The target is a DUF1488 domain-containing protein from Betaproteobacteria: MSQPPFFHEASGTVRFWVEVEGQLVGASVGKETLHYRYRSTATDDEALDTYALHAQDIDDAVRRRVAQGSTEPVMLREFDLRHDAPRP

The starting binder is a nanobody, numbered sequentially along its chain: EVQLVESGGGLVQPGGSLTLSCAASGSTSGISVMAWYRQAPGKKRELVAGITRDGRTNYMDSVKGRFTISRDNAKNSVYLQMNSLRAEDTAVYYCTARVPNRRTLVLFPYWGQGTLVTVSS

In silico complex, binder last:
């Protein structure tokens, strides 16, 4: 049973869990990373909305990081979210 | 709680068109993102298209140019116009709505029961 994603104000991150081979992997992505990668301009911080809109791609980035040897918590960077990143 | 009811699924020939609708009811004022997912037999559920309250969209690559997501915030409804349908579009299509809790900042997902789309000769 996965936990719903949430925004952690103190760190400025969306925190979420991705199922990888039957196991849940905890991950995070910063609001500025989401803003830069998915929005070129914004007047408001809508980090949860941006996560939700792109959740499949973001979760896949976590899966790629795990396939490459990362362990939880997987802290995504903008590079991890590129369309041309290696696939697991 | 939010309740989601999909409609518009059915049998259609390749190259045909179909419009899916999803109406949200209940505590709908907080809905942020609405989206369509699909799941074909034996395959993982995948995002087809999503739309934010302010109209930003995301589409999976294989449906770009063929499918259009739209949203009526006054009716709390989302629509998927599917054109140029192909056999590989056959799946159960699920509507989703995501609702952030403003106090806890948790993003809670709601799902519909699904509507079947079959693309066959």
């Amino acid at each position: 049973m996965s936990q719903p994603p949430f925004f952690h104000e103190a760190s400025g991150t969306v925190r979420f869990w991705v199922e990888v081979e039957g196991q849940l992997v905890g991950a995070s992505v910063g609001k500025e990373t989401l803003h830069y990668r998915y929005r070129s301009t914004a007047t408001d911080d809508e980090a949860l909305d941006t996560y939700a809109l792109h959740a499949q791609d973001i979760d896949d980035a976590v899966r790629r990081r795990v396939a490459q040897g990362s362990t939880e918590p997987v802290m995504l960077r903008e590079f991890d979210l590129r369309h041309d990143a290696p696939r697991p | 709680e939010v309740q989601l009811v999909e409609s518009g699924g059915g049998l259609v020939q390749p190259g045909g068109s179909l419009t899916l609708s999803c109406a949200a009811s209940g505590s709908t004022s907080g809905i942020s993102v609405m989206a369509w997912y699909r799941q074909a037999p034996g395959k993982k559920r995948e995002l087809v298209a999503g739309i934010t309250r302010d109209g930003r969209t995301n589409y999976m690559d294989s449906v770009k140019g063929r499918f259009t997501i739209s949203r009526d915030n006054a009716k709390n409804s989302v629509y998927l116009q599917m054109n140029s349908l192909r056999a590989e579009d056959t799946a159960v299509y699920y509507c989703t709505a995501r609702v952030p809790n403003r106090r806890t900042l948790v993003l809670f997902p709601y799902w519909g029961q699904g509507t079947l789309v079959t693309v066959s000769s």

Every structure and outcome here reflects a computer model's picture of the interface, and none is a laboratory measurement.

What does Ser32Ile + Leu105Val, in the nanobody's CDR1 and CDR3 loops, do to the starting design?

It makes binding far less likely, by the model. At the start, Ser32 hydrogen-bonds to the target's Asp49, while Leu105 pairs backbones with target Phe7 and rests against Phe7 and Glu9. The variant cannot be placed reliably, so its contacts are unknown. Isoleucine lacks serine's hydroxyl and valine has less reach than leucine, so either replacement could be responsible. Neither is kept.

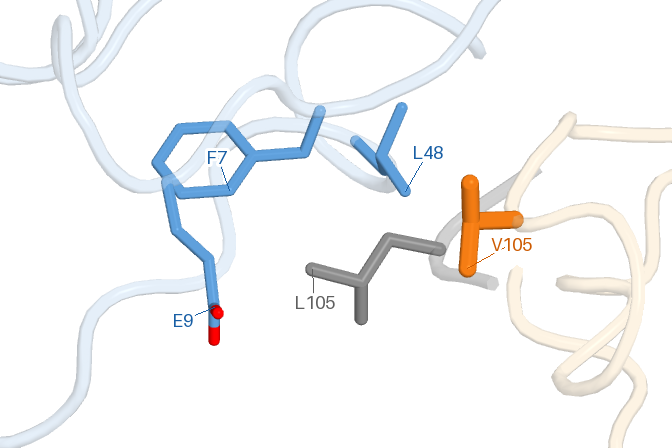
Leu105Val is overlaid on the starting pose near target Phe7 and Glu9, with the old side chain gray, the new one orange and target residues blue. Each close-up shows one of several predicted models, with close polar atoms joined by dashes; a bond that most other predictions lack is treated as absent in the text.

How does Arg56Leu, in CDR2, compare with the start?

The two finish about level in the prediction. Arginine forms a salt bridge with the target's Glu46, whereas leucine leans on target Arg39 and Leu53. The new packing may offset the lost charge pair. Arg56 stays.

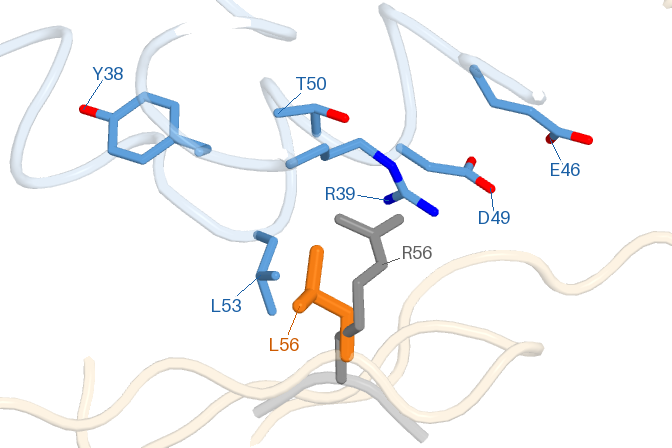
Arg56Leu is shown with target Arg39, Glu46 and Leu53.

What happens with Pro100Leu, in CDR3?

The modelled interface improves. Proline makes no consistent contact, while leucine just grazes the target's Asp45 and Leu48. So light a touch may not be the whole explanation, since removing proline's ring could also let the loop settle differently. This variant becomes the best design so far.

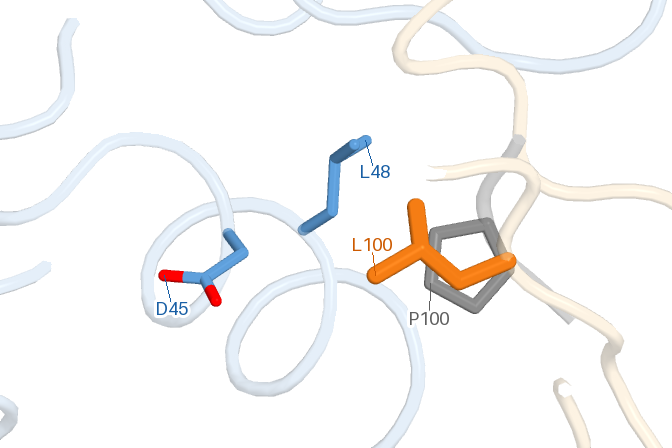
Pro100Leu appears beside target Asp45 and Leu48.

With Leu100 in place, how does Leu107Val fare, further along CDR3?

It comes out behind in the prediction. Both residues make a backbone hydrogen bond with the target's Pro5 and sit against target Leu48, so the contacts alone do not explain the drop. The shorter valine may fill the space less well. Leu107 is retained.

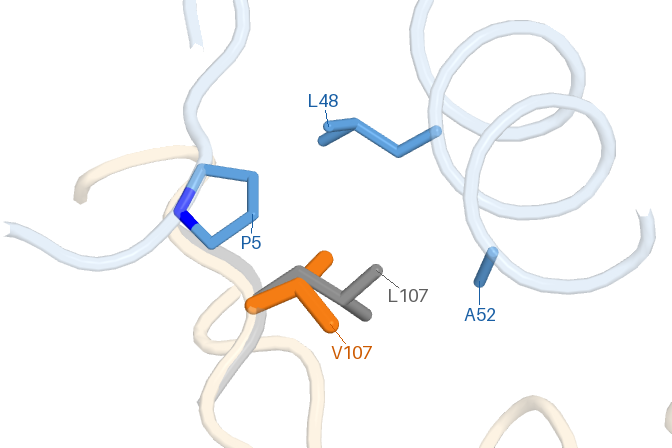
Leu107Val is drawn among target Pro5, Leu48 and Ala52.

What about Val106Ile, one position earlier?

Predicted binding is essentially unchanged. Like valine, isoleucine lies against the target's Pro4 and Phe6, where a loop runs into a strand. Its extra carbon finds no new partner, and the replacement is not carried forward.

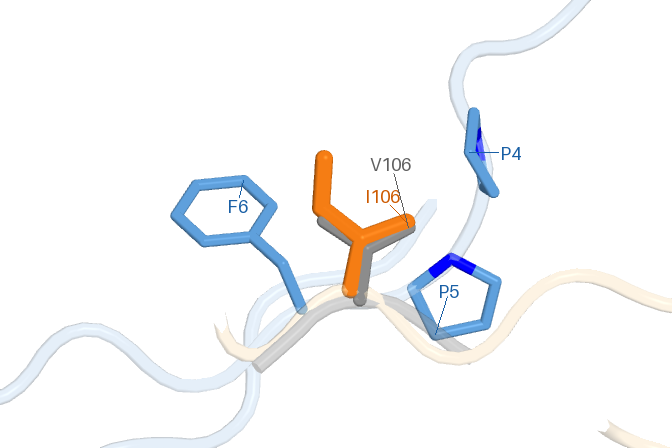
Val106Ile is shown alongside target Pro4, Pro5 and Phe6.

And how does Val106Gln do at the same spot?

This one is favored by the calculation. Glutamine meets the same target residues, Pro4 and Phe6, with no new hydrogen bond to account for the gain. Valine and isoleucine both branch next to the backbone, so a longer, more flexible side chain may fit this surface better. Gln106 joins Leu100 in the best design so far.

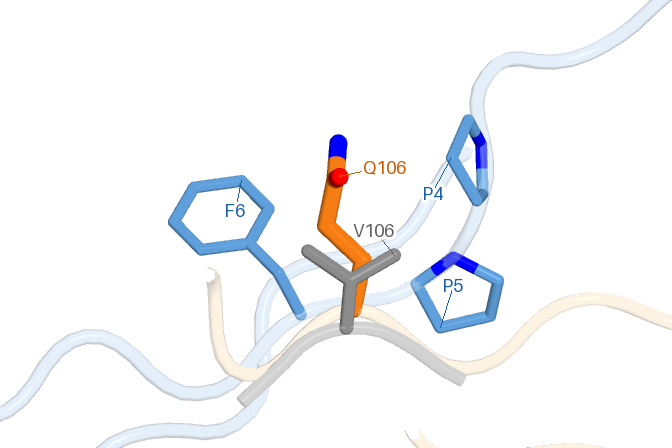
Val106Gln is pictured with target Pro4, Pro5 and Phe6.

What comes of reversing a charge in CDR2 with Asp54Arg?

The prediction hardly moves. Aspartate sits near the target's Glu46, which is also negative, and arginine only brushes that residue. Removing a like-charge pairing can help an interface, but this one apparently costs little. Asp54 remains.

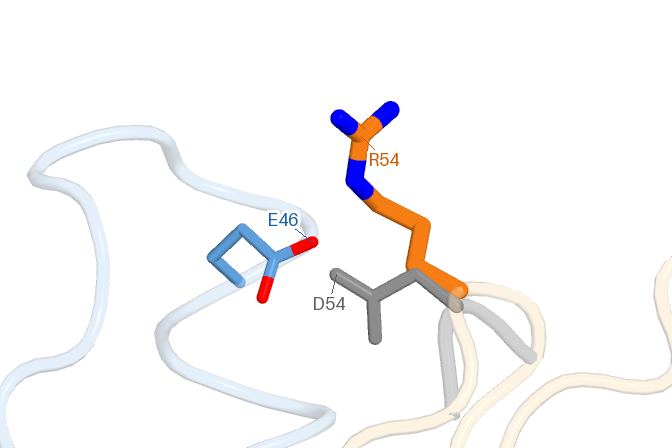
Asp54Arg is shown near target Glu46.

How does the model treat Arg56Gln + Leu107Asp, spanning CDR2 and CDR3?

The pair is predicted to diminish binding sharply. Arg56 has a salt bridge to the target's Glu46 and a hydrogen bond to its Thr50, and glutamine trades both for contact with target Arg39. Asp107 keeps the backbone bond to target Pro5 but loses leucine's packing against target Leu48. Since position 56 tolerates leucine in an earlier round, a charge at the nonpolar 107 site is the likelier cause, though this round cannot separate the two. Both are dropped.

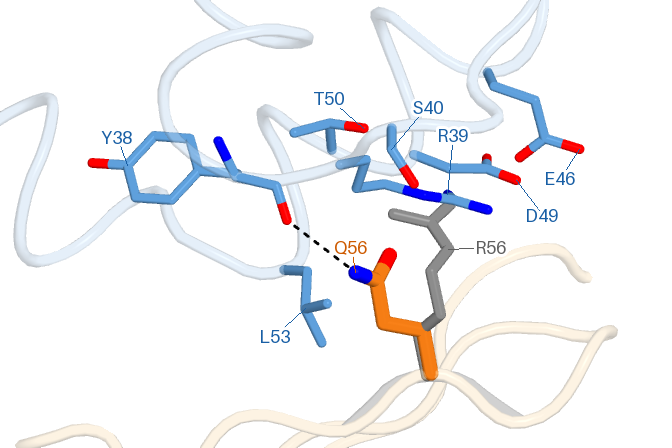
Arg56Gln is drawn with target Arg39, Glu46 and Thr50.

Where does Leu107Tyr leave the design?

It falls far behind the best design so far in the prediction. Tyrosine preserves the contacts with target Pro5 and Leu48, reaches Asp49 and Ala52, and hydrogen-bonds to both the side chain and backbone of Asp49. Elsewhere, however, binder Val33 loses target Leu53 and binder Arg98 loses target Ala52. The large ring seems to win its contacts at its neighbors' expense, and leucine stays.

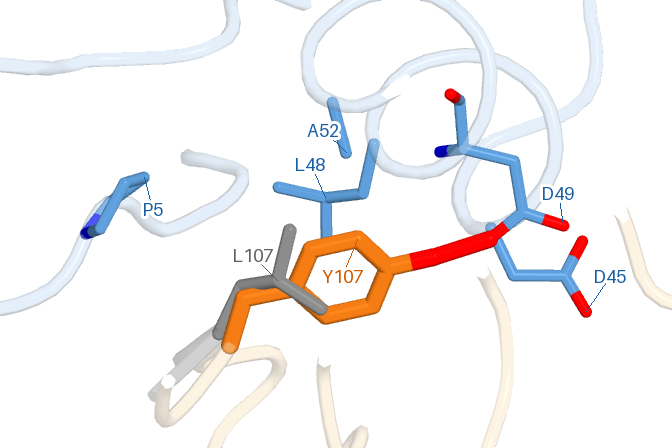
Leu107Tyr appears among target Pro5, Leu48, Asp49 and Ala52.

What is the effect of Val33Tyr, in CDR1?

The modelled interface deteriorates. Valine nestles against Asp49, Ala52 and Leu53 on a target helix. Tyrosine holds the last two and hydrogen-bonds to the Ala52 backbone, while binder Thr52 picks up Asp49. But binder Asn58 loses its hydrogen bond to target His54, and binder Arg98 comes away from Ala52. The added bulk probably shifts how the binder sits on the helix, and Val33 is kept.

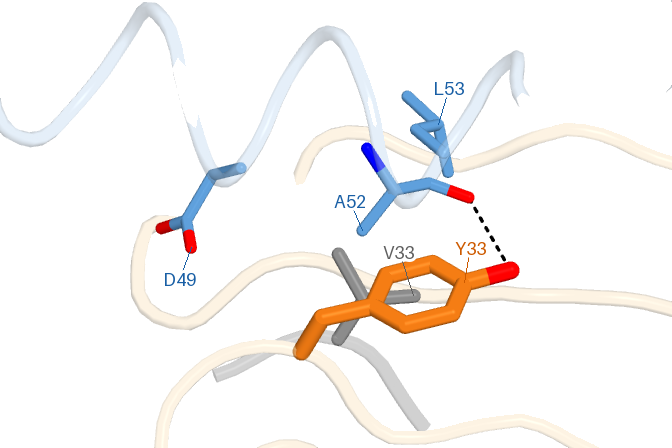
Val33Tyr is shown against target Asp49, Ala52 and Leu53.

How does Arg98Phe + Pro109Thr, toward the two ends of CDR3, turn out?

It is predicted to boost binding. Phe98 touches the target's Ala52 as arginine does, and neither residue at 109 makes lasting contact. The differences lie nearby: binder Leu100 now settles on target Leu48, and binder Leu107 moves from Leu48 to target Tyr51 and Ala52, although binder Arg56 loses its bond to target Thr50. The loop may be seating its nonpolar side chains better, but neither replacement can be credited alone. Both enter the best design so far.

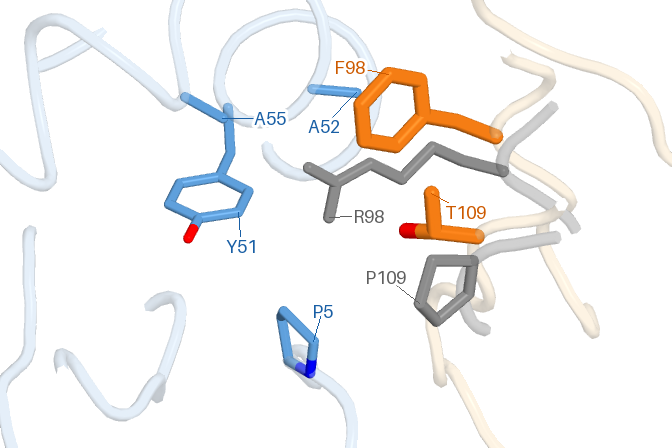
Arg98Phe + Pro109Thr is pictured with target Pro5, Tyr51, Ala52 and Ala55.

On this new background, what does Val33Ile do?

The design becomes less likely to bind, by the model. Isoleucine keeps valine's contacts with target Ala52 and Leu53 and adds Asp49, while binder Leu100 gains target Asp45. Nothing in those additions explains the decline, but together with the tyrosine result it suggests that valine's size suits this site. Val33 stays.

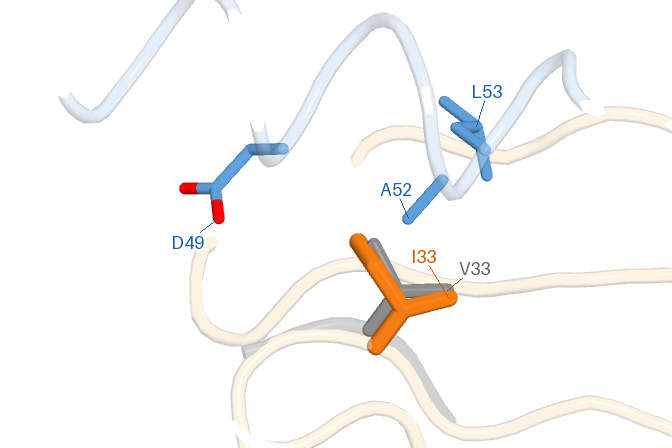
Val33Ile is drawn beside target Asp49, Ala52 and Leu53.

How does Asp54Arg fare now that Phe98 and Thr109 are present?

The calculation again shows no real preference. Aspartate here skims the target's Thr41, and arginine finds no stable partner. Binder Arg56 regains its hydrogen bond to target Thr50 while binder Leu100 slips off target Leu48, changes that may cancel. The replacement is set aside.

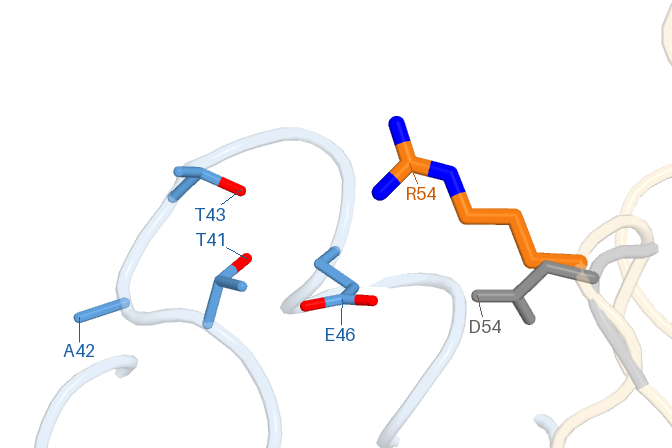
Asp54Arg appears with target Thr41, Ala42, Thr43 and Glu46.

What if that position takes an aromatic ring, as Asp54Phe?

The modelled interface is about as good as before. Phenylalanine exchanges the faint touch on target Thr41 for packing against target Asp44. A charged residue probably offers a nonpolar ring little reward, and the binder keeps Asp54.

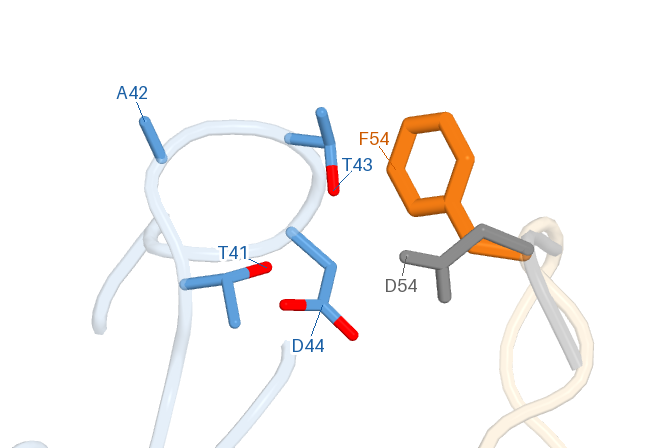
Asp54Phe is shown along the target stretch from Thr41 to Asp44.

What does the combination Asp54Arg + Gln106Met bring?

It roughly ties with the best design so far in the prediction. In place of aspartate's glancing contact with target Thr41, Arg54 lies against target Asp44 and forms a salt bridge with it. Met106 covers target Pro4 and Phe6, where glutamine now meets only Pro4. Salt bridges often add little when water competes for the charges, and methionine may serve much as the similarly flexible glutamine does. Neither is adopted.

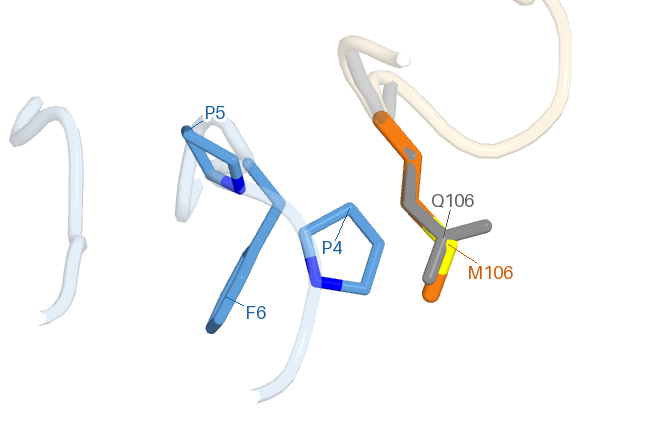
Gln106Met is drawn next to target Pro4, Pro5 and Phe6.

How does the design respond to Asn58Ile, at the end of CDR2?

Predicted binding holds about steady. Asparagine rests on the target's Leu53 and His54, hydrogen-bonding to the backbone of the first and to the second as well. Isoleucine retains only the packing on Leu53. Nonpolar contact may make up for the lost bonds, but with no clear gain, Asn58 remains.

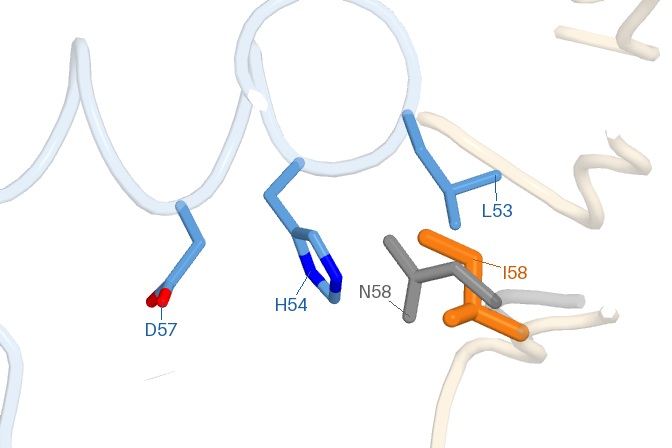
Asn58Ile is pictured near target Leu53, His54 and Asp57.

What follows from Thr52Tyr, also in CDR2?

It is strongly disfavored by the calculation. Threonine simply abuts the target's Leu53, while tyrosine also reaches target Glu46 and hydrogen-bonds to Thr50. The binder's framework contacts change too: Tyr37 bonds to the backbone of target Ala52, Lys44 forms a salt bridge with target Asp60, and Leu47 gives up its backbone bond and packing with target Gln56 in favor of Leu53. Binder Val33 also loses target Ala52. Such widespread change suggests that the ring levers the nanobody into a poorer orientation. Thr52 is retained.

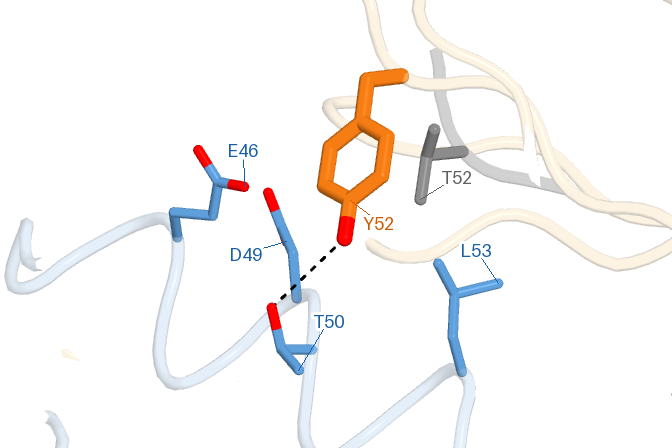
Thr52Tyr appears among target Glu46, Thr50 and Leu53.

What does the model make of Val33Asp, back in CDR1?

It predicts a steep loss of binding. Valine covers the target's Ala52 and Leu53, whereas the aspartate variant has no dependable placement from which to read contacts. A negative charge would plausibly suit neither that nonpolar patch nor the nearby target Asp49. The replacement is discarded.

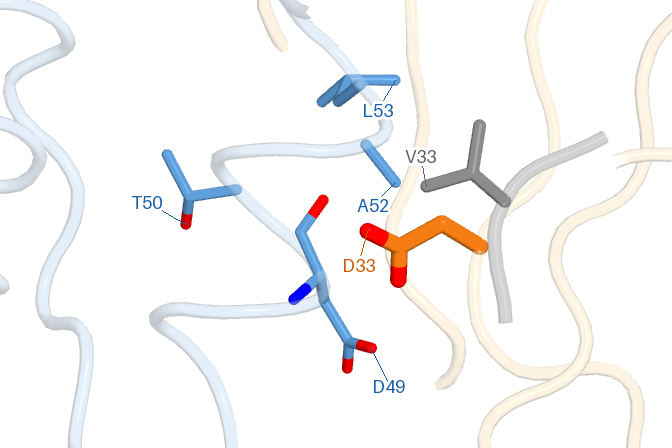
Val33Asp is shown with target Asp49, Thr50, Ala52 and Leu53.

Which design stands highest overall?

It is the one carrying Arg98Phe + Pro100Leu + Val106Gln + Pro109Thr, all in CDR3. It comes out far ahead of the start in the prediction, and its interface is modelled with confidence.

Its sequence is: EVQLVESGGGLVQPGGSLTLSCAASGSTSGISVMAWYRQAPGKKRELVAGITRDGRTNYMDSVKGRFTISRDNAKNSVYLQMNSLRAEDTAVYYCTAFVLNRRTLQLFTYWGQGTLVTVSS

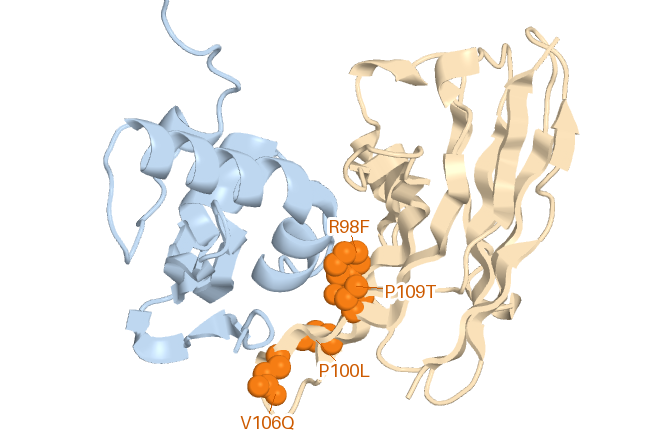
The whole final complex shows the target in pale blue and the binder in pale orange, with side chains that differ from the start as orange spheres.

So what does this target want from a binder?

The predictions favor a CDR3 that pairs backbones with the target's N-terminal stretch, binder Leu105 with target Phe7 and binder Leu107 with target Pro5. Binder Gln106 and Phe108 cover target Pro4, and a long, flexible side chain appears to suit 106. The target's helical face calls for well-fitted nonpolar groups: Leu100 on its Leu48, Leu107 on its Tyr51 and Ala52, and Val33 on its Ala52 and Leu53. Binder Phe98 also meets Ala52, though it is tested only together with Thr109.

Around this core, the favored design keeps the compact Thr52 against target Leu53, hydrogen bonds from Ser32 to target Asp49 and from Leu47 to target Gln56, and a salt bridge from Arg102 to target Glu46. Binder positions 54, 56 and 58 accept quite different side chains with little predicted effect.

The predictions argue against extra bulk or a negative charge at binder position 33, a large ring at 52, and a shorter, aromatic or probably acidic residue at 107. They also disfavor Ser32Ile + Leu105Val as a pair. Against this helix, they reward side chains that fit over those that merely add contacts.